User: What is the target, and where is the binder meant to sit?

Model: It is a DUF559 domain-containing protein from Microbacterium. The site is a helix near the start of the chain, together with its flanking loops.

User: Here are the sequences.

Target: MESPKETETRLLIVDAGLPEPVVQHEVREGQRLVARIDLAYPQWKIAIEYEGDGHRTDAAQWRRDIQRQRELEDRGWIVIRLTQLDLMDGSGAFLGRLRRAVAMRQA

Starting minibinder, 79 residues: DPPERAYRAYLRLARELVRQALEYGVDEDEIRRLLARARRKPRGGDPRERRAALREFARRMLRLMYAAERRAERRERAQ

Predicted complex (target, then binder):
């Protein structure tokens, strides 16, 4: 089930005039699943990852997050991390980073 | 038309939000009241006003969904 934070992020992106991202996009090498990305622009290899509260107190989750980002970056993906503060604060910093990434990939 | 396209995309996501809210256990009567409120605000002709009404609807729905999520998290910790 998609979390409310992911849906809020999708609404924010649409409200900013950007295309809707793909939900639950799978990055694969042959039949091996490298990562499942919650919100992605596969055409530009841009991943949008929500940074949850668990990384503060859960070393295993933190290691999984680092490994996930490394796997994606090794394959040419730009990983843009989004926090609750980004959502609360009008999300200008997040949208600026996203627009910059889209512009670089469209060039 | 970019304003109309943005409105339609927002509307589709707002409808999806209703489905998610039901799955999260948000009270159906609250959802119904919010929908009724949103429909009273929009007037035909201006997509900006229609989208503003949907934005307010979405904000209130997300607030209810976050409250439901916090209740579920508290229940899990109590077990």
């Amino acid at each position: 089930m998609e979390s409310p934070k992911e849906t809020e992020t999708r609404l924010l992106i649409v409200d900013a005039g950007l295309p809707e991202p793909v939900v639950q996009h799978e990055v694969r090498e042959g039949q091996r699943l490298v990562a499942r990305i919650d919100l992605a622009y596969p055409q530009w290899k841009i991943a949008i990852e929500y940074e949850g509260d668990g990384h503060r107190t859960d070393a295993a989750q933190w290691r999984r997050d680092i490994q996930r980002q490394r796997e994606l970056e090794d394959r040419g993906w730009i990983v843009i991390r989004l926090t609750q503060l980004d959502l609360m604060d009008g999300s200008g910093a997040f949208l600026g980073r996203l627009r910059r990434a889209v512009a670089m990939r469209q060039a | 038309d970019p304003p109309e396209r943005a409105y339609r995309a927002y509307l589709r996501l707002a409808r999806e939000l209703v489905r998610q809210a039901l799955e999260y256990g948000v009270d159906e009567d609250e959802i119904r009241r919010l929908l009724a409120r949103a429909r009273r605000k929009p007037r035909g002709g201006d997509p900006r006003e229609r989208r503003a009404a949907l934005r307010e609807f979405a904000r209130r729905m997300l607030r209810l969904m976050y409250a439901a999520e916090r209740r579920a998290e508290r229940r899990e910790r109590a077990q």

Model: The binder meets the site with its first and third helices. Residues below are the binder's unless marked as the target's. All structures and outcomes come from computation, with no assay behind them.

User: What happens in the first round, with E23R+M65I+E69Q?

Model: The design ranks higher, and all three substitutions carry forward. In helix 3, Ile65 packs against target Pro4 as methionine does, while Gln69 only grazes it. Arg23, in helix 1, loosens its contact with target Met1. Elsewhere, Tyr10 gains a hydrogen bond to target Asp15, though some salt bridges disappear. Shedding negative charge may suit this acidic site, but no single substitution can be credited.

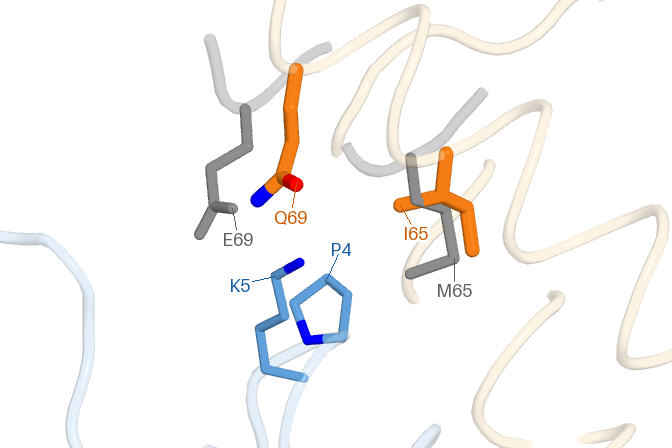
M65I+E69Q beside target Pro4 and Lys5, with old side chains gray, new ones orange and target residues blue. Throughout, dashed lines are the polar contacts of just the one model drawn; the description keeps to bonds found in a majority of the models.

User: And L13T+E16D+R23Y?

Model: It ranks about level with the best design so far, which stays. Leu13 in helix 1 lies against target Arg10, Leu11 and Val14; threonine loses the valine but hydrogen-bonds to the arginine. Asp16 adds a salt bridge to that arginine, and Tyr23 rests on target Met1. Polar gains may offset lost packing.

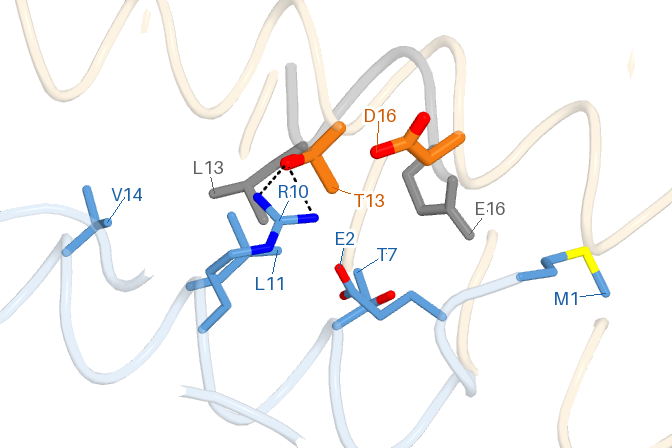
L13T+E16D near target Glu2, Arg10, Leu11 and Val14.

User: What about L13N+Q20R+R55N?

Model: The modelled interface deteriorates sharply, and the binder shifts. Asn13 gives up leucine's hydrophobic packing. Arg20, in helix 1, loses glutamine's hydrogen bonds to target Thr7 and the nearby backbone, and Asn55, in helix 3, loses the salt bridge to target Asp15. Any of these could unseat the binder.

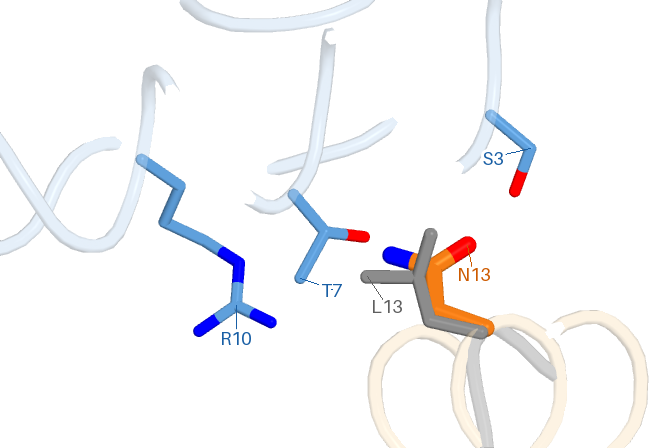
L13N near target Ser3, Thr7 and Arg10, with the old binder laid onto the new pose.

User: How does Y10H+Y66D fare?

Model: It ranks far lower. His10, in helix 1, keeps the hydrogen bond to target Asp15 but leaves target Leu11. Tyr66, in helix 3, covers target Pro4, Lys5 and Glu8 and hydrogen-bonds to that glutamate. Aspartate holds none of this, probably being too short and wrongly charged.

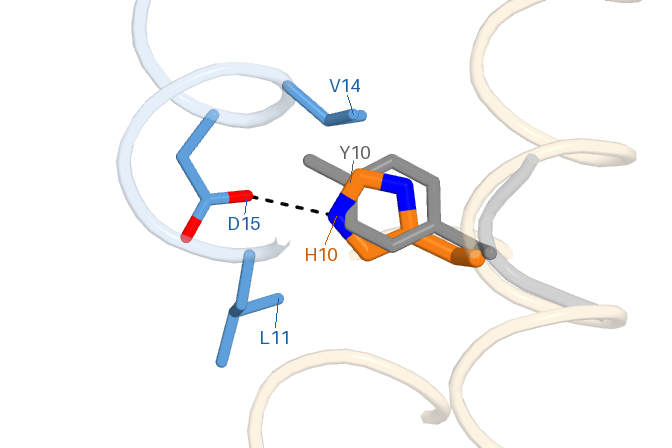
Y10H beside target Leu11, Val14 and Asp15.

User: And E16F+L62M+Y66E?

Model: This is a far poorer predicted binder, with no reliable placement to read contacts from. It replaces Glu16, near target Glu2, and both Leu62 and Tyr66, which lie against target Glu8. An acid at 66 could repel that glutamate.

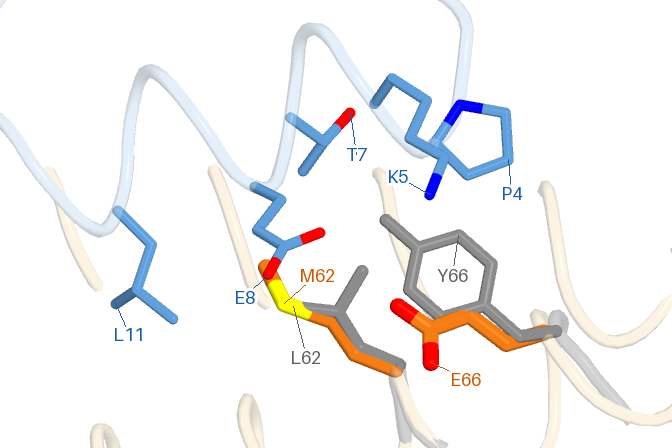
Y66E+L62M laid onto the earlier pose, near target Pro4, Lys5 and Glu8.

User: What does Q20D+R23D+Y66W do?

Model: The design ranks much lower and again has no dependable pose. Two acids enter helix 1 near the target's acidic start, and the hydrogen-bonding Gln20 and Tyr66 are both replaced. The blame cannot be divided.

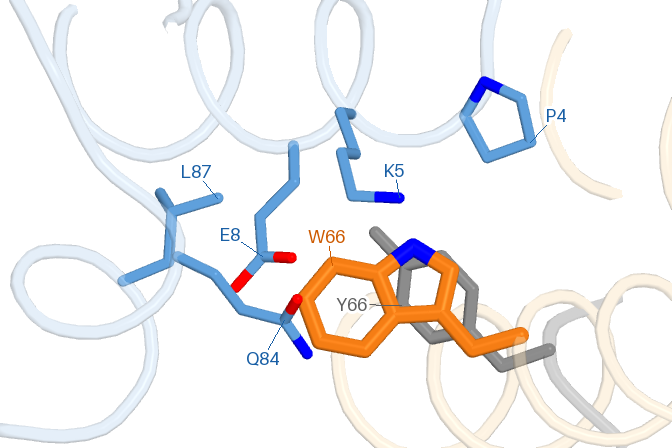
Y66W with target Pro4, Lys5 and Glu8.

User: And A6Q+E76A?

Model: The modelled interface improves, and both substitutions are kept. Ala6, early in helix 1, hardly reaches target Val14, whereas the longer glutamine hydrogen-bonds to its backbone. Position 76 has no stable contact either way, so the new bond is the likelier cause, though it is not isolated.

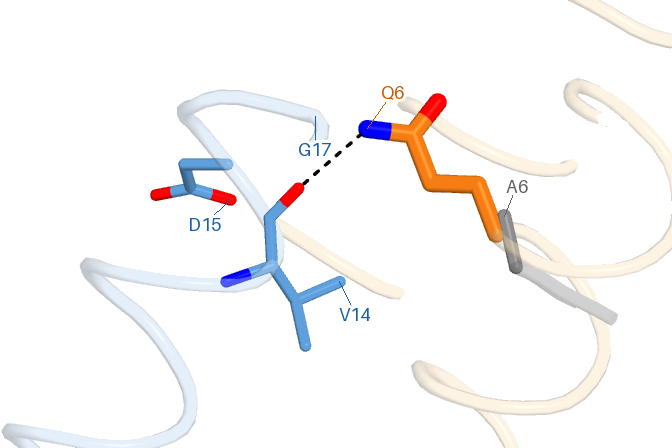
A6Q beside target Val14, Asp15 and Gly17.

User: What about L13I+Q20H+R48E?

Model: The ranking is essentially unchanged, so none is kept. Ile13 makes the same contacts as leucine, and position 48 stays off the interface. His20 loses the backbone bond to target Glu2 but still packs against target Pro4 and hydrogen-bonds to target Thr7, apparently an adequate stand-in for glutamine.

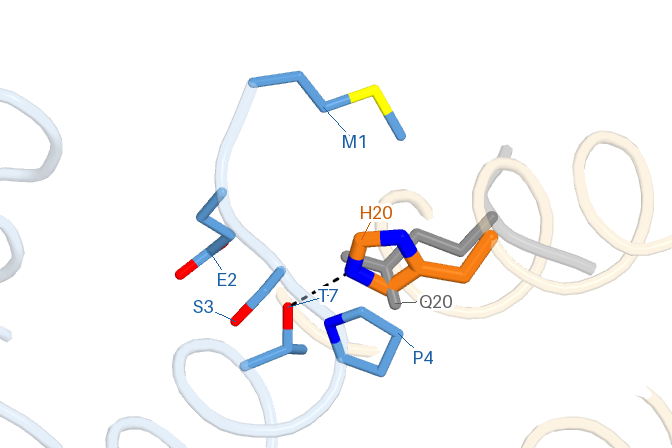
Q20H among target Glu2, Ser3, Pro4 and Thr7.

User: And P3E+L13I+E28P?

Model: This is a better predicted binder and becomes the best design so far. Ile13 takes over leucine's packing on target Arg10, Leu11 and Val14. Positions 3 and 28, in helices 1 and 2, make no lasting contact before or after. The contacts do not explain the gain.

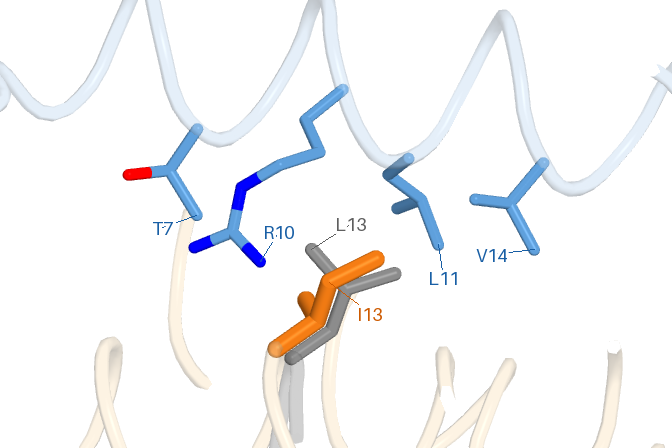
L13I against target Arg10, Leu11 and Val14.

User: How does E16L+Y66L do?

Model: It ranks lower. Leu16 removes a like-charge pairing with target Glu2 and packs against it and target Thr7. Leu66, however, holds only target Lys5, losing tyrosine's other packing and its hydrogen bond, which probably outweighs any relief.

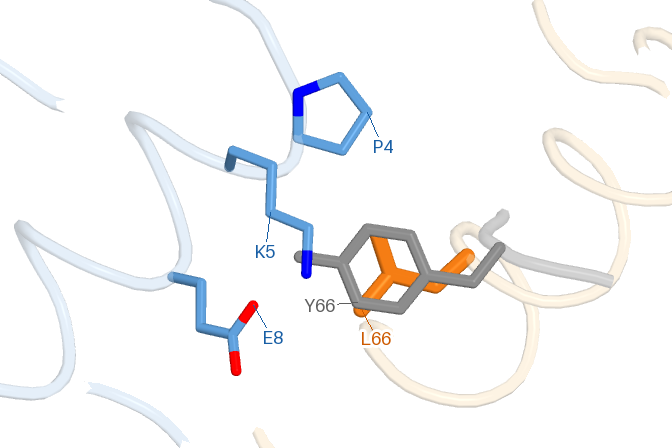
Y66L near target Pro4, Lys5 and Glu8.

User: And Y10F+L17I+A58P?

Model: The modelled interface deteriorates. Phe10 still covers target Leu11 and Val14 but lacks the hydroxyl that bonds to target Asp15. Ile17 and Pro58 keep their predecessors' contacts with target Thr7 and Leu11, respectively. The lost bond may matter, as may a proline straining helix 3.

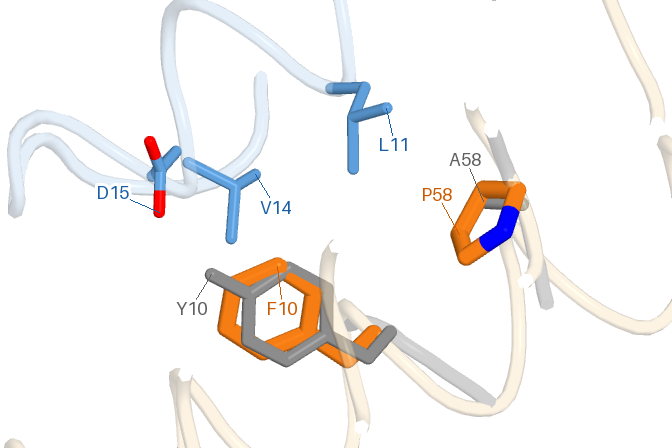
Y10F+A58P beside target Leu11, Val14 and Asp15.

User: What about Q6E+Q20A+R55N?

Model: Predicted binding is much poorer. Glu6 has no side-chain donor for the backbone of target Val14, and Ala20 is too short to keep any of glutamine's contacts. Asn55 trades packing on target Asp15 for a hydrogen bond, seemingly too little compensation.

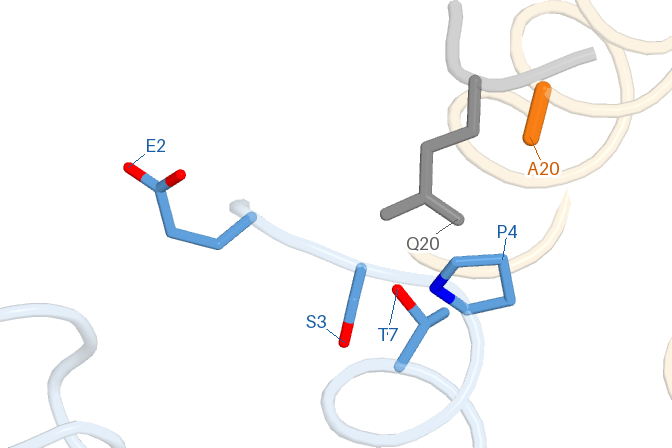
Q20A near target Glu2, Ser3, Pro4 and Thr7.

User: And Q6F+Q69R?

Model: The design ranks lower. Phe6 packs against target Val14 but cannot hydrogen-bond to its backbone, while Arg69, like glutamine, only brushes the target. This suggests that a donor serves position 6 better than bulk.

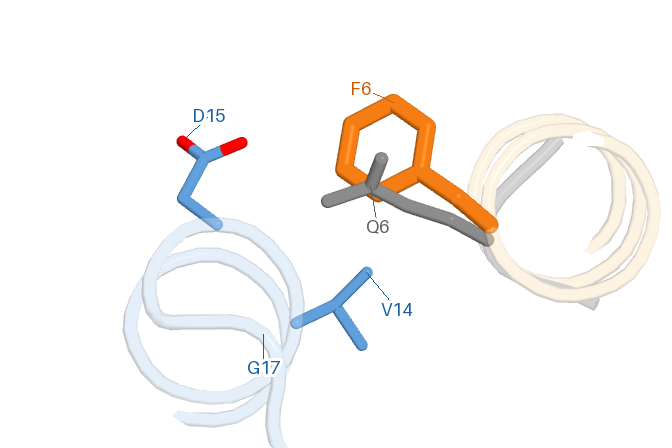
Q6F beside target Val14, Asp15 and Gly17.

User: What comes of I13R+L17F+R23K?

Model: It ranks far lower, with no trustworthy pose. Arginine brings charge to isoleucine's largely hydrophobic seat beside target Arg10, and phenylalanine may crowd target Thr7, where Leu17 rests. Both are inferences, and the effect of Lys23 cannot be separated.

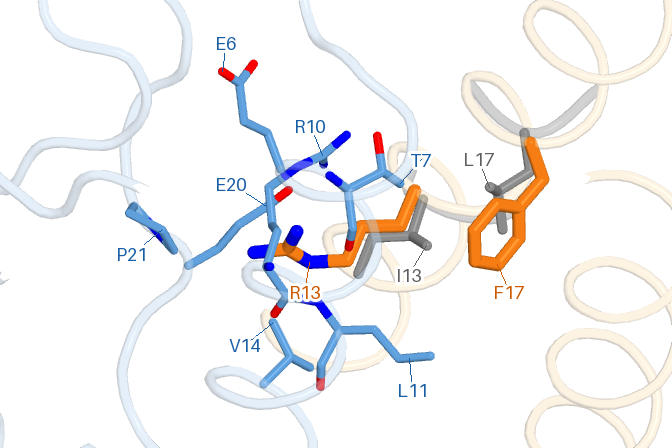
I13R+L17F laid onto the earlier pose, near target Thr7, Arg10, Leu11 and Val14.

User: And E16N+R59M+Y66M?

Model: This is a poorer predicted binder. Asn16 removes the charge near target Glu2 but makes only faint contacts. Met59, in helix 3, exchanges a salt bridge to target Asp15 for packing on target Leu11. Met66 preserves tyrosine's packing without its hydrogen bond to target Glu8, so packing alone may not suffice.

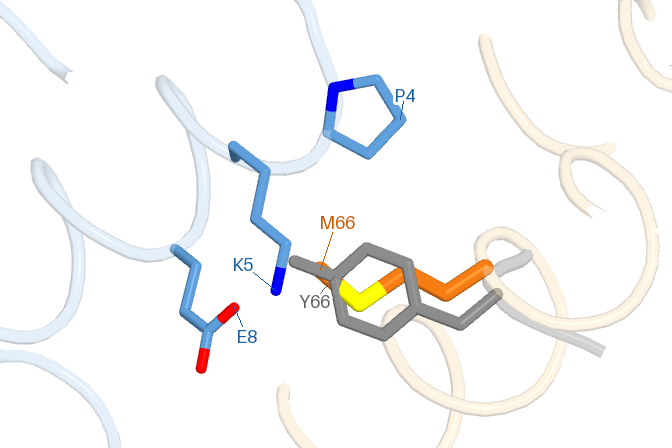
Y66M against target Pro4, Lys5 and Glu8.

User: How about L17S+R55H+Y66W?

Model: The modelled interface deteriorates. Small Ser17 loses target Thr7, while His55 keeps target Asp15 and adds target Leu11. Trp66 merely skims target Lys5, suggesting that a larger ring cannot reproduce tyrosine's fit.

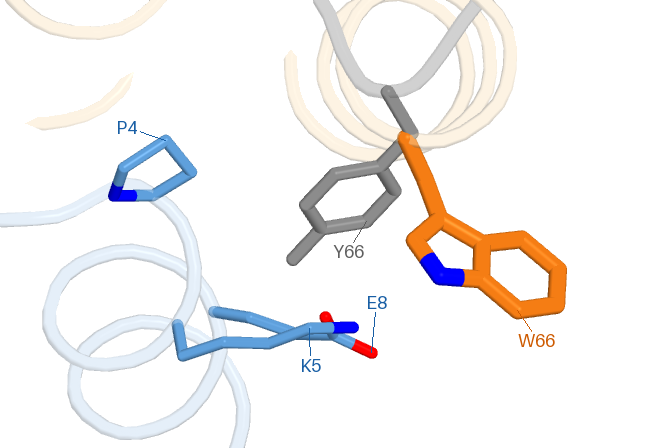
Y66W near target Pro4, Lys5 and Glu8.

User: And R12M+R23K+Q69E?

Model: It ranks lower. Neutral Met12, in helix 1, loses arginine's salt bridge to target Glu20, while Lys23 and Glu69 keep much the same contacts. The lost bridge is the visible suspect, though added negative charge may contribute.

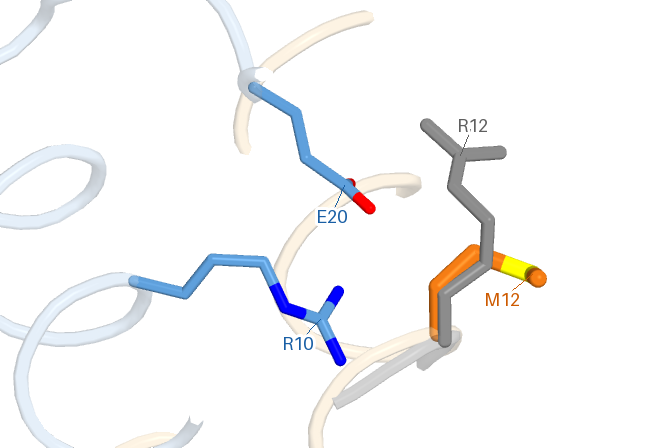
R12M near target Arg10 and Glu20.

User: What does E16N+Q20W+Y66I give?

Model: A far poorer predicted binder, in a shifted pose. Asn16 moves onto target Met1. Bulky Trp20 spreads over the target's first residues but loses the bond to target Thr7, and Ile66 keeps none of tyrosine's contacts. Losing both holds plausibly lets the binder slide.

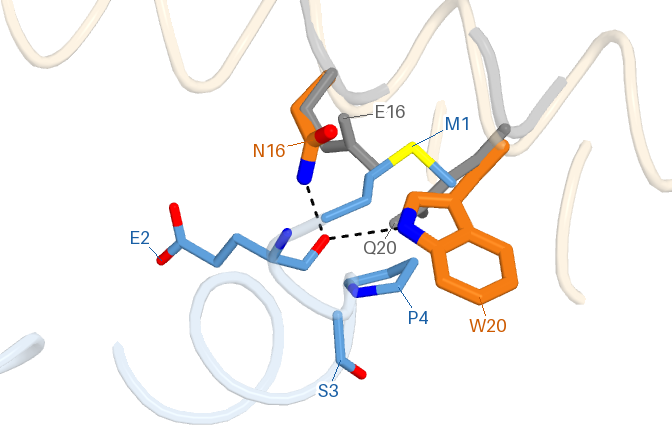
Q20W+E16N near target Met1, Glu2, Ser3 and Pro4, with the old binder laid onto the new pose.

User: And R23F+L62H+Y66L?

Model: The modelled interface deteriorates greatly. Phe23 rests on target Met1 as arginine does, and His62 adds a hydrogen bond to target Glu8 and packing on target Pro4. Leu66 hardly reaches either residue, and histidine apparently cannot make up for the missing tyrosine.

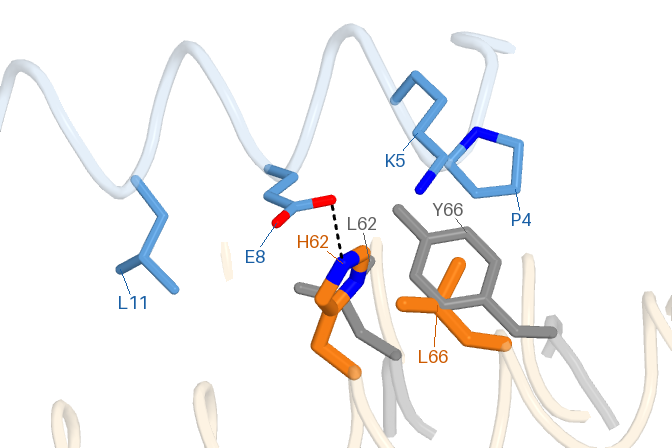
Y66L+L62H near target Pro4, Lys5, Glu8 and Leu11.

User: Which design is best overall?

Model: The one carrying P3E+A6Q+L13I+E23R+E28P+M65I+E69Q+E76A. It ranks far higher than the start, with a confidently predicted interface.

Final sequence: DPEERQYRAYLRIARELVRQALRYGVDPDEIRRLLARARRKPRGGDPRERRAALREFARRMLRLIYAAQRRAERRARAQ

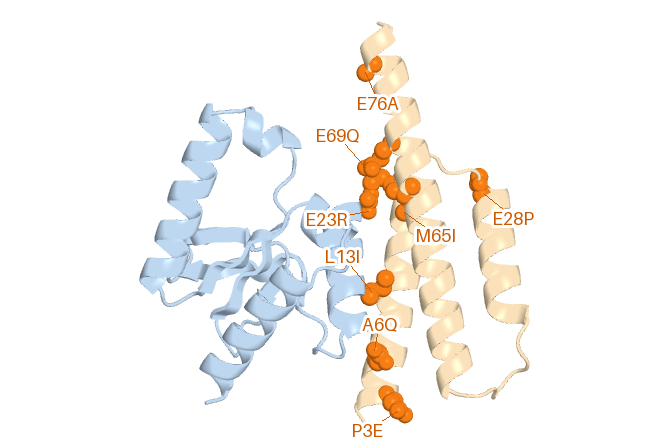
The final complex, with the target pale blue, the binder pale orange and side chains that differ from the start as orange spheres.

User: So what does this target want from a binder?

Model: The predictions favor hydrophobic packing along the target helix, secured by hydrogen bonds at both ends, though substitutions always come in groups, so individual roles are inferred.

Near the helix's start, they favor tyrosine at 66, covering target Pro4 and Lys5 and bonding to target Glu8; every design replacing it ranks lower. Position 20 suits glutamine or histidine, which bond to target Thr7. Leu17, Leu62 and Ile65 supply the surrounding packing.

Farther along, they favor isoleucine or leucine at 13 against target Leu11 and Val14, with threonine tolerated in one combination. Tyr10 adds a ring and a hydroxyl for target Asp15, Gln6 a donor for the backbone of target Val14, and Arg12 and Arg59 salt bridges to target Glu20 and Asp15, with Arg55 also resting on that aspartate.

The predictions argue against acids at 20 or 66, asparagine or arginine at 13, proline within helix 3, and trading these hydrogen bonds or salt bridges for hydrophobic bulk.